# Reading a nanobody's interface with yciN, one candidate at a time

The target is protein yciN from Providencia, or possibly one domain of it: MQDNIQYITKDKLIEKANKIIQEHDDFIHGMFVDSVEQHRDTLVFKGEFFLDANGIPTTKSTAAFNMYKHLSHILSAQFHLK

The starting binder is a nanobody (VHH): QVQLVESGGGSVQAGGSLRLSCAASGQTFSLYFLGWFRQAPGKEREGVAALVIGFGSTYYADSVKGRFTVSLDNAKNTVYLQMNSLKPEDTALYYCAAFELDLDSTSSGLTEGYWGQGTQVTVSA

Modelled complex:
């Protein structure tokens, strides 16, 4: 069995994640991630969530949720934080 | 279909700590966002701290960042707000709120949310 997980720095992973976001068909202006954490084998991204002024989720929050879930799924299969 | 019950409020001197709890019951499997909100007399309700389910991402109001911590105990379906270094301006009625992700193919997935009754926090100088 071949292990092809690559170890990567946070900054480089965030850069890759934001490139994926900007090129994705579901991109919304202002959508980005600015942090990532390693939880066992899973990468967890955090970024703009489009909360309103009172901290309530908006219609764009659903898009952010789905995008960051997508990032976690595809990037956890390839990378692990150093 | 979701009921939220807050607890842990009370009176404390400035600099003190309190831990609020929010027990969720009912059909909680569809929730994606859990948040703590507060409202002081004569002010609008404001978001304090929030947690996105599944990812564990957290968000904080600038006024509480570094002092408050939100966390989730999945086994108990309970979200907590640990409040440290409390200030008189933290005095408010604190609410827990939960929001569902509506995966209906025709909508953005936004729901109105479920709200608790609130628990009072009073911080004296």

Residues are numbered sequentially along each chain, not by an antibody scheme. All structures and outcomes here come from computation, not from experiment.

The nanobody sits across a target strand (residues 44–47), a loop (49–58) and a helix (59–69). Its three binding loops, CDR1 to CDR3, surround the target's Phe49, Pro57 and Phe65. The framework joins in: binder Phe37 and Trp115 lean on target Ile56, and binder Gly47 forms a backbone hydrogen bond with target Asn54.

Each candidate mutates the current lead, initially this starting binder, and is compared with it.

## 1. What's the verdict on Val52→Gly?

Val52, in CDR2, rests against target Phe49 and Phe65. The verdict is unfavourable, with much weaker predicted binding, and no reliable bound pose emerges. Glycine has no side chain, so it probably leaves a hole beside the two rings and loosens the loop.

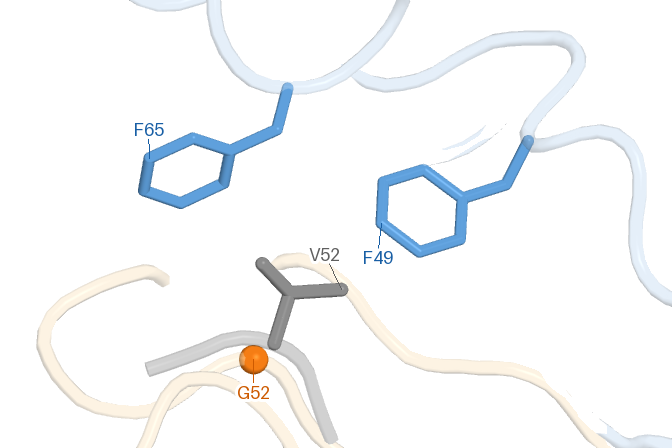
Val52→Gly overlaid on the earlier pose near target Phe49 and Phe65, with the old side chain gray, the new residue orange and target residues blue. Each close-up shows one of several predicted models, with close polar atoms joined by dashes; only those that persist from model to model count as bonds in the text.

## 2. Is Ser108→Gly likely to make the binder stickier?

Ser108, in CDR3, lies against target Thr59. No, predicted binding is about the same. Glycine only grazes target Thr59 and Thr62, and binder Ser57 loses touch with target Lys46. Neither original contact seems to contribute much.

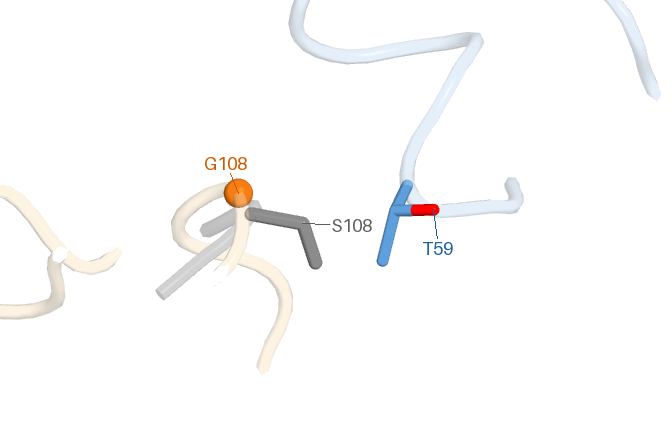
Ser108→Gly beside target Thr59.

## 3. My budget covers only predicted improvements. Does Phe33→Ser qualify?

Phe33, in CDR1, nestles among target Phe49, Leu51 and Pro57. The mutation doesn't qualify: predicted binding falls steeply, and the binder cannot be placed with confidence. Small, polar serine is probably a poor substitute for a ring fitted to this nonpolar patch.

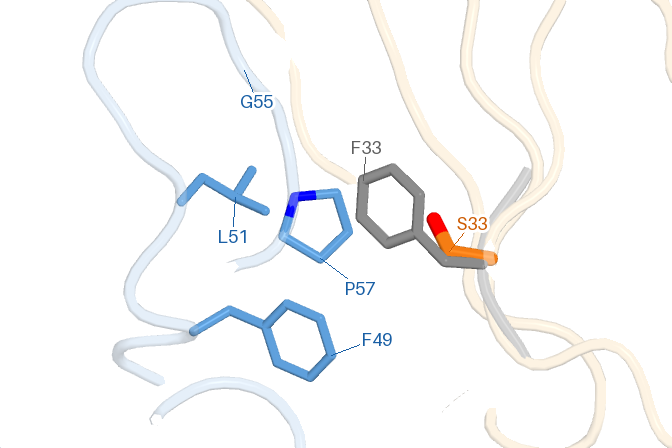
Phe33→Ser overlaid on the earlier pose, with target Phe49, Leu51 and Pro57.

## 4. What's the verdict on Tyr59→Phe?

Tyr59, in CDR2, contacts target Lys46 and Phe49 and hydrogen-bonds to the backbone of target Gly47. The verdict is neutral, with predicted binding essentially unchanged. Phenylalanine lacks the hydroxyl and loses that bond, settling against target Phe49 and Leu51. The hydroxyl appears dispensable, perhaps because the new packing compensates.

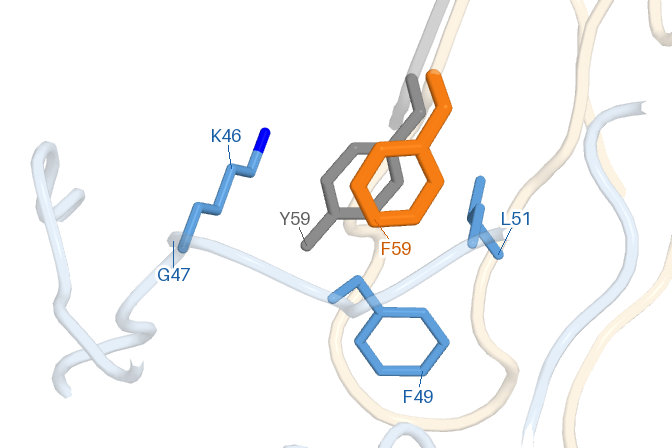
Tyr59→Phe with target Lys46, Gly47, Phe49 and Leu51.

## 5. Are Tyr32→Ile and Tyr59→Asp likely to make the binder stickier?

Tyr32, in CDR1, touches target Phe49 and Phe65, while Tyr59 meets target Lys46, Gly47 and Phe49. No, the binder is predicted to be far less sticky, and its pose is uncertain. Removing two rings from around target Phe49 and adding a charge there may be too costly, though neither mutation can be singled out.

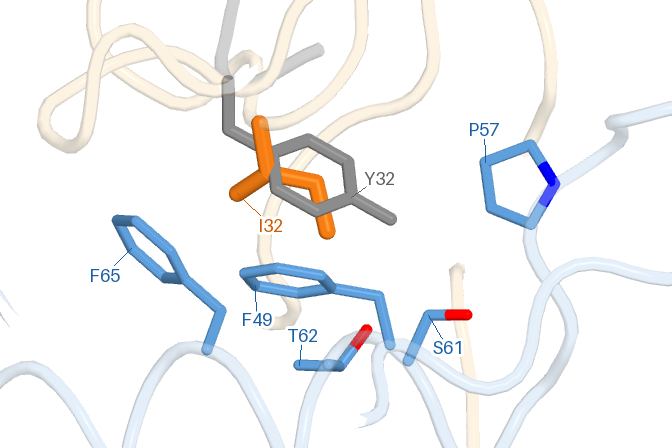
Tyr32→Ile with target Phe49, Thr62 and Phe65.

## 6. On a budget for predicted gains only, do Phe55→Tyr and Leu110→Ser qualify?

Phe55, in CDR2, lies along target Phe65, Tyr68 and Lys69. Leu110, in CDR3, covers target Pro57, Thr58 and Thr59. The pair doesn't qualify, as predicted binding is flat. Tyr55 meets target Val44 and Phe65, Ser110 makes no lasting contact, and binder Ser57 leaves target Lys46. Both positions seem tolerant, unless opposing effects cancel.

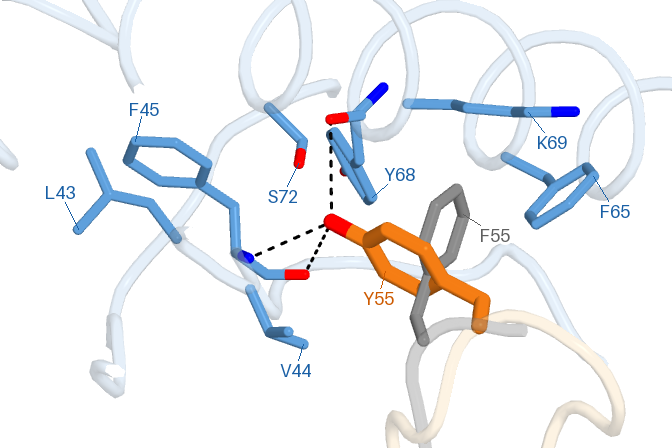
Phe55→Tyr with target Val44, Phe65, Tyr68 and Lys69.

## 7. What's the verdict on Phe55→Glu?

The lead still has Phe55 against target Phe65, Tyr68 and Lys69. The verdict is strongly unfavourable for predicted binding, with no dependable pose. Glutamate could in principle pair with the lysine, but a charge probably cannot replace nonpolar cover over the two target rings.

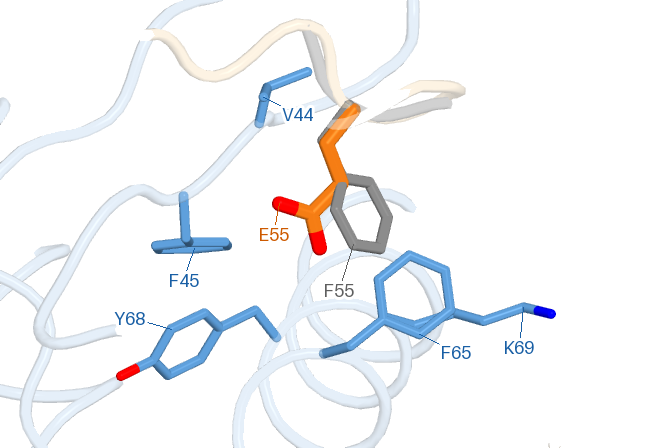
Phe55→Glu overlaid on the earlier pose, with target Phe65, Tyr68 and Lys69.

## 8. Are Phe33→Met and Phe99→Asp likely to make the binder stickier?

Phe33 contacts target Phe49, Leu51 and Pro57, and Phe99, in CDR3, presses on target Ile56 and Pro57. No, it is expected to be much less sticky, and the model finds no convincing placement. Both rings around the proline give way, one to a flexible chain and one to a charge. Either could explain the loss.

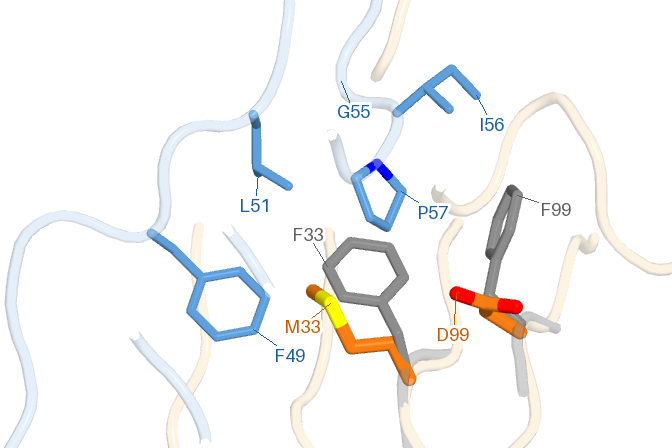
Phe33→Met and Phe99→Asp overlaid on the earlier pose, with target Phe49, Leu51, Ile56 and Pro57.

## 9. I can only afford predicted improvements. Does Ile53→Val qualify?

Ile53, in CDR2, just brushes target Phe65. The mutation doesn't qualify, since computed binding holds level. Valine brushes the same ring, while binder Ser57 slips off target Lys46. One carbon fewer probably matters little at the interface's edge.

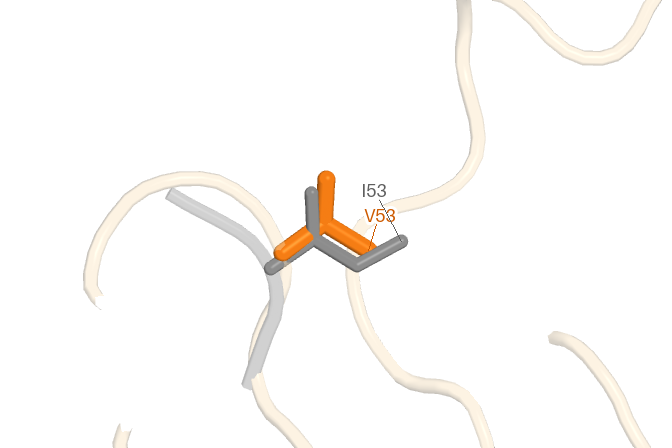
Ile53→Val, with no target residue near enough to draw.

## 10. What's the verdict on Phe99→Leu?

Phe99 sits against target Ile56 and Pro57. The verdict is unfavourable, with far weaker predicted binding and no trustworthy pose. Leucine is also hydrophobic, so that property alone seems insufficient. The site probably needs a broad, flat ring, a common partner for proline.

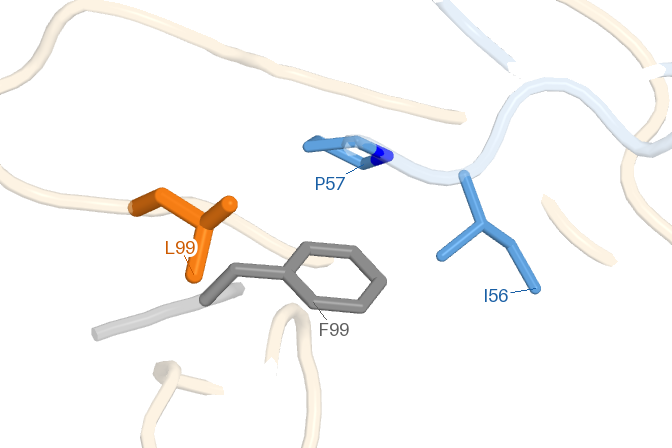
Phe99→Leu with target Ile56 and Pro57.

## 11. Is Thr111→Leu likely to make the binder stickier?

Thr111, in CDR3, has no lasting contact with the target. Yes, the binder is predicted to be stickier, and this candidate becomes the current lead.

Leu111 lies on target Pro57, Thr58 and Thr59 and forms a backbone-to-backbone hydrogen bond with Pro57. Binder Gly109 gains a similar bond with target Thr59, and binder Leu110 reaches target Asp52. The larger nonpolar side chain may seat this stretch of CDR3 so that the backbones can pair.

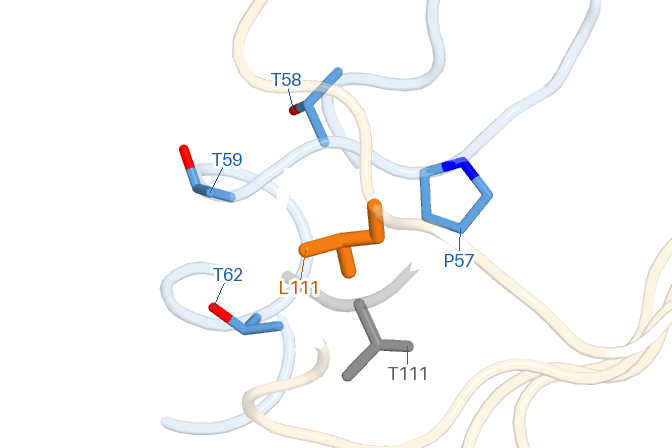
Thr111→Leu, with the old binder overlaid on the new pose, beside target Pro57, Thr58 and Thr59.

## 12. With funds only for predicted gains, do Tyr32→Pro and Tyr59→Leu qualify?

In the current lead, Tyr32 touches target Phe49, Thr62 and Phe65, and Tyr59 meets target Lys46, Gly47 and Phe49. They don't qualify; predicted binding goes down.

Pro32 keeps only target Phe65, and Leu59 touches only target Leu51. Hydrogen bonds to target Gly47, Lys46 and Thr59 disappear, and binder Leu101 shifts from target Thr62 to Pro57. Again, losing both rings beside target Phe49 is a plausible cause, with each mutation's share unknown.

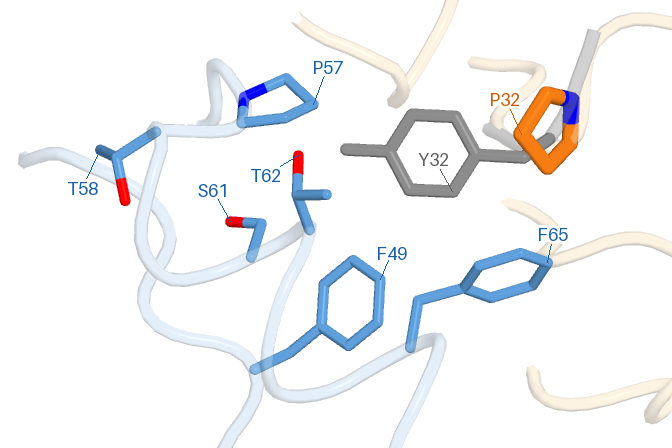
Tyr32→Pro with target Phe49, Thr62 and Phe65.

## 13. What's the verdict on Phe55→Leu with Thr106→Tyr?

Phe55 now touches target Phe65 and Tyr68, while Thr106, in CDR3, makes no steady contact. The verdict is favourable: predicted binding improves, and both mutations join the current lead.

Leu55 covers target Phe65, Tyr68 and Lys69, and binder Leu103 arrives on Phe65. Tyr106 still has no steady partner. Binder Tyr32, Leu101 and Leu111 let go of target Phe49, Thr62 and Thr59, respectively. Leucine may fit the helix better, or tyrosine may reshape CDR3, but neither is tested alone.

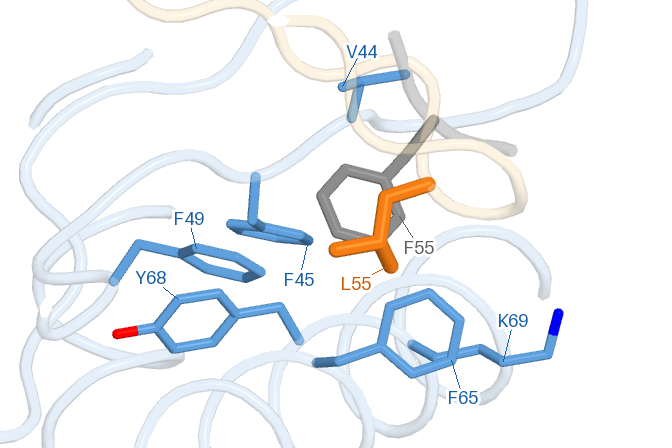
Phe55→Leu with target Phe65, Tyr68 and Lys69.

## 14. Is Phe99→Trp likely to make the binder stickier?

Phe99 still rests on target Ile56 and Pro57. No, predicted binding hardly moves, so the lead keeps phenylalanine. Tryptophan holds both contacts. Binder Tyr32 gains target Phe49 and Thr62, while binder Leu103 and Trp115 lose target Phe65 and Ile56, respectively. Set beside the leucine result, this suggests that an aromatic ring matters and extra size adds little.

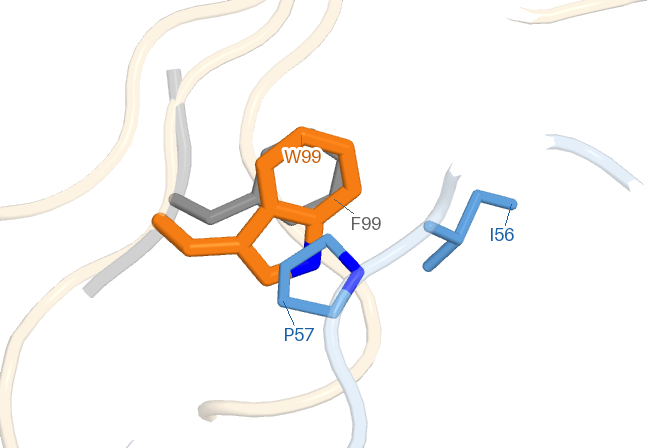
Phe99→Trp with target Ile56 and Pro57.

## 15. If I pay only for predicted improvements, does Phe33→Trp qualify?

Phe33 remains among target Phe49, Leu51 and Pro57. The mutation doesn't qualify; predicted binding drops sharply. Yet tryptophan touches the same three residues. Binder Tyr32 and Leu101 regain target Phe49 and Thr62, respectively, and binder Leu103 leaves target Phe65. These contacts don't explain so large a fall, though the site may fit phenylalanine too closely to accept a bigger ring.

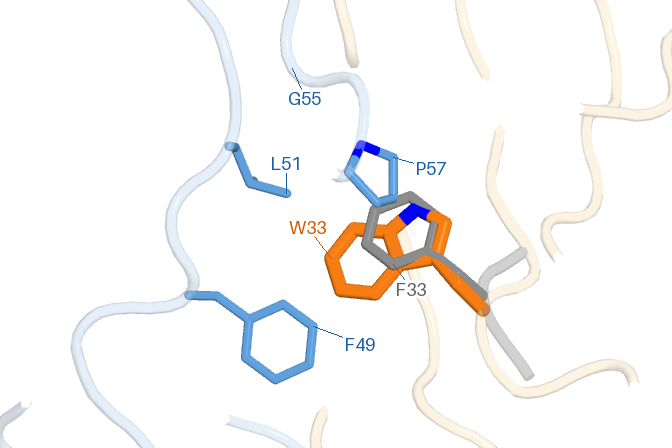
Phe33→Trp with target Phe49, Leu51 and Pro57.

## 16. What's the verdict on Gly56→Arg with Asp102→Thr?

Gly56, in CDR2, skims target Val44, and Asp102, in CDR3, has a backbone hydrogen bond with target Thr62. The verdict is unfavourable, with weaker predicted binding. Arg56 reaches target Val44 and His39, hydrogen-bonding to the latter, but Thr102 makes no lasting contact and binder Leu103 leaves target Phe65. The losses on the helix, or the loss of glycine's flexibility, may outweigh the new contacts.

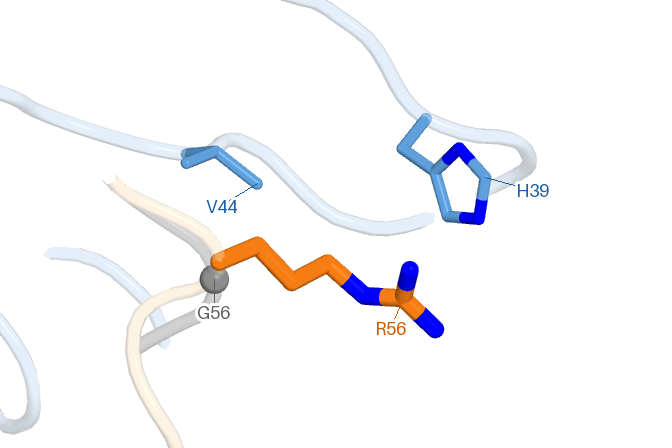
Gly56→Arg with target His39 and Val44.

## 17. Are Gly56→Arg and Gly109→Asp likely to make the binder stickier?

Gly56 skims target Val44, and Gly109, in CDR3, only lightly touches target Thr59. No, it is predicted to be less sticky. Arg56 lies against target His39 and Val44, and Asp109 finds no steady partner. Binder Tyr32 regains target Phe49, while binder Leu103 loses target Phe65. Both loops may benefit from glycine's freedom to bend. Arg56 is suspect after two setbacks, but is never tested alone.

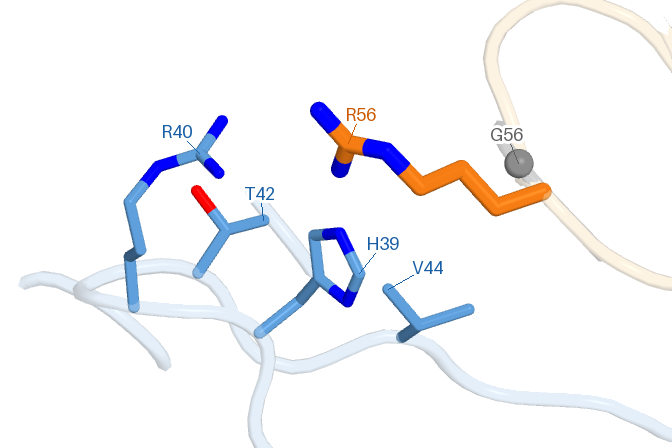
Gly56→Arg with target His39, Arg40, Thr42 and Val44.

## Which design comes out on top?

Candidate 13 does, carrying Phe55→Leu, Thr106→Tyr and Thr111→Leu. Its predicted binding is far better than the starting binder's, and its modelled interface is moderately confident.

Its sequence is: QVQLVESGGGSVQAGGSLRLSCAASGQTFSLYFLGWFRQAPGKEREGVAALVIGLGSTYYADSVKGRFTVSLDNAKNTVYLQMNSLKPEDTALYYCAAFELDLDSYSSGLLEGYWGQGTQVTVSA

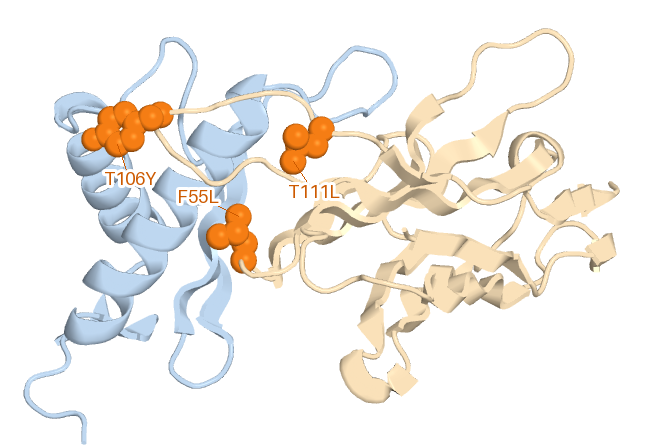
The final complex, with the target pale blue, the binder pale orange and side chains that differ from the start as orange spheres.

## What does this target want from a binder?

The predictions favour well-fitted nonpolar cover over target Phe49, Leu51, Ile56, Pro57 and Phe65. On the binder, that means phenylalanine at 33, an aromatic ring at 99, valine at 52 and an uncharged, bulky side chain such as leucine at 55. Binder Leu101 and Leu103 add cover on target Phe65, while the framework holds target Asn54 to Ile56.

They also favour leucine at binder position 111, although it is not among the final model's main contacts. Rings at binder positions 32 and 59 look worth keeping, with the hydroxyl at 59 optional. Positions 53 and 108 tolerate the smaller residues tried.

The predictions argue against glycine at 52, serine or tryptophan at 33, leucine at 99 and glutamate at 55. Evidence against aspartate at 59, 99 or 109 and arginine at 56 comes only from paired mutations. Overall, fit appears to count for more than added bulk or extra contacts.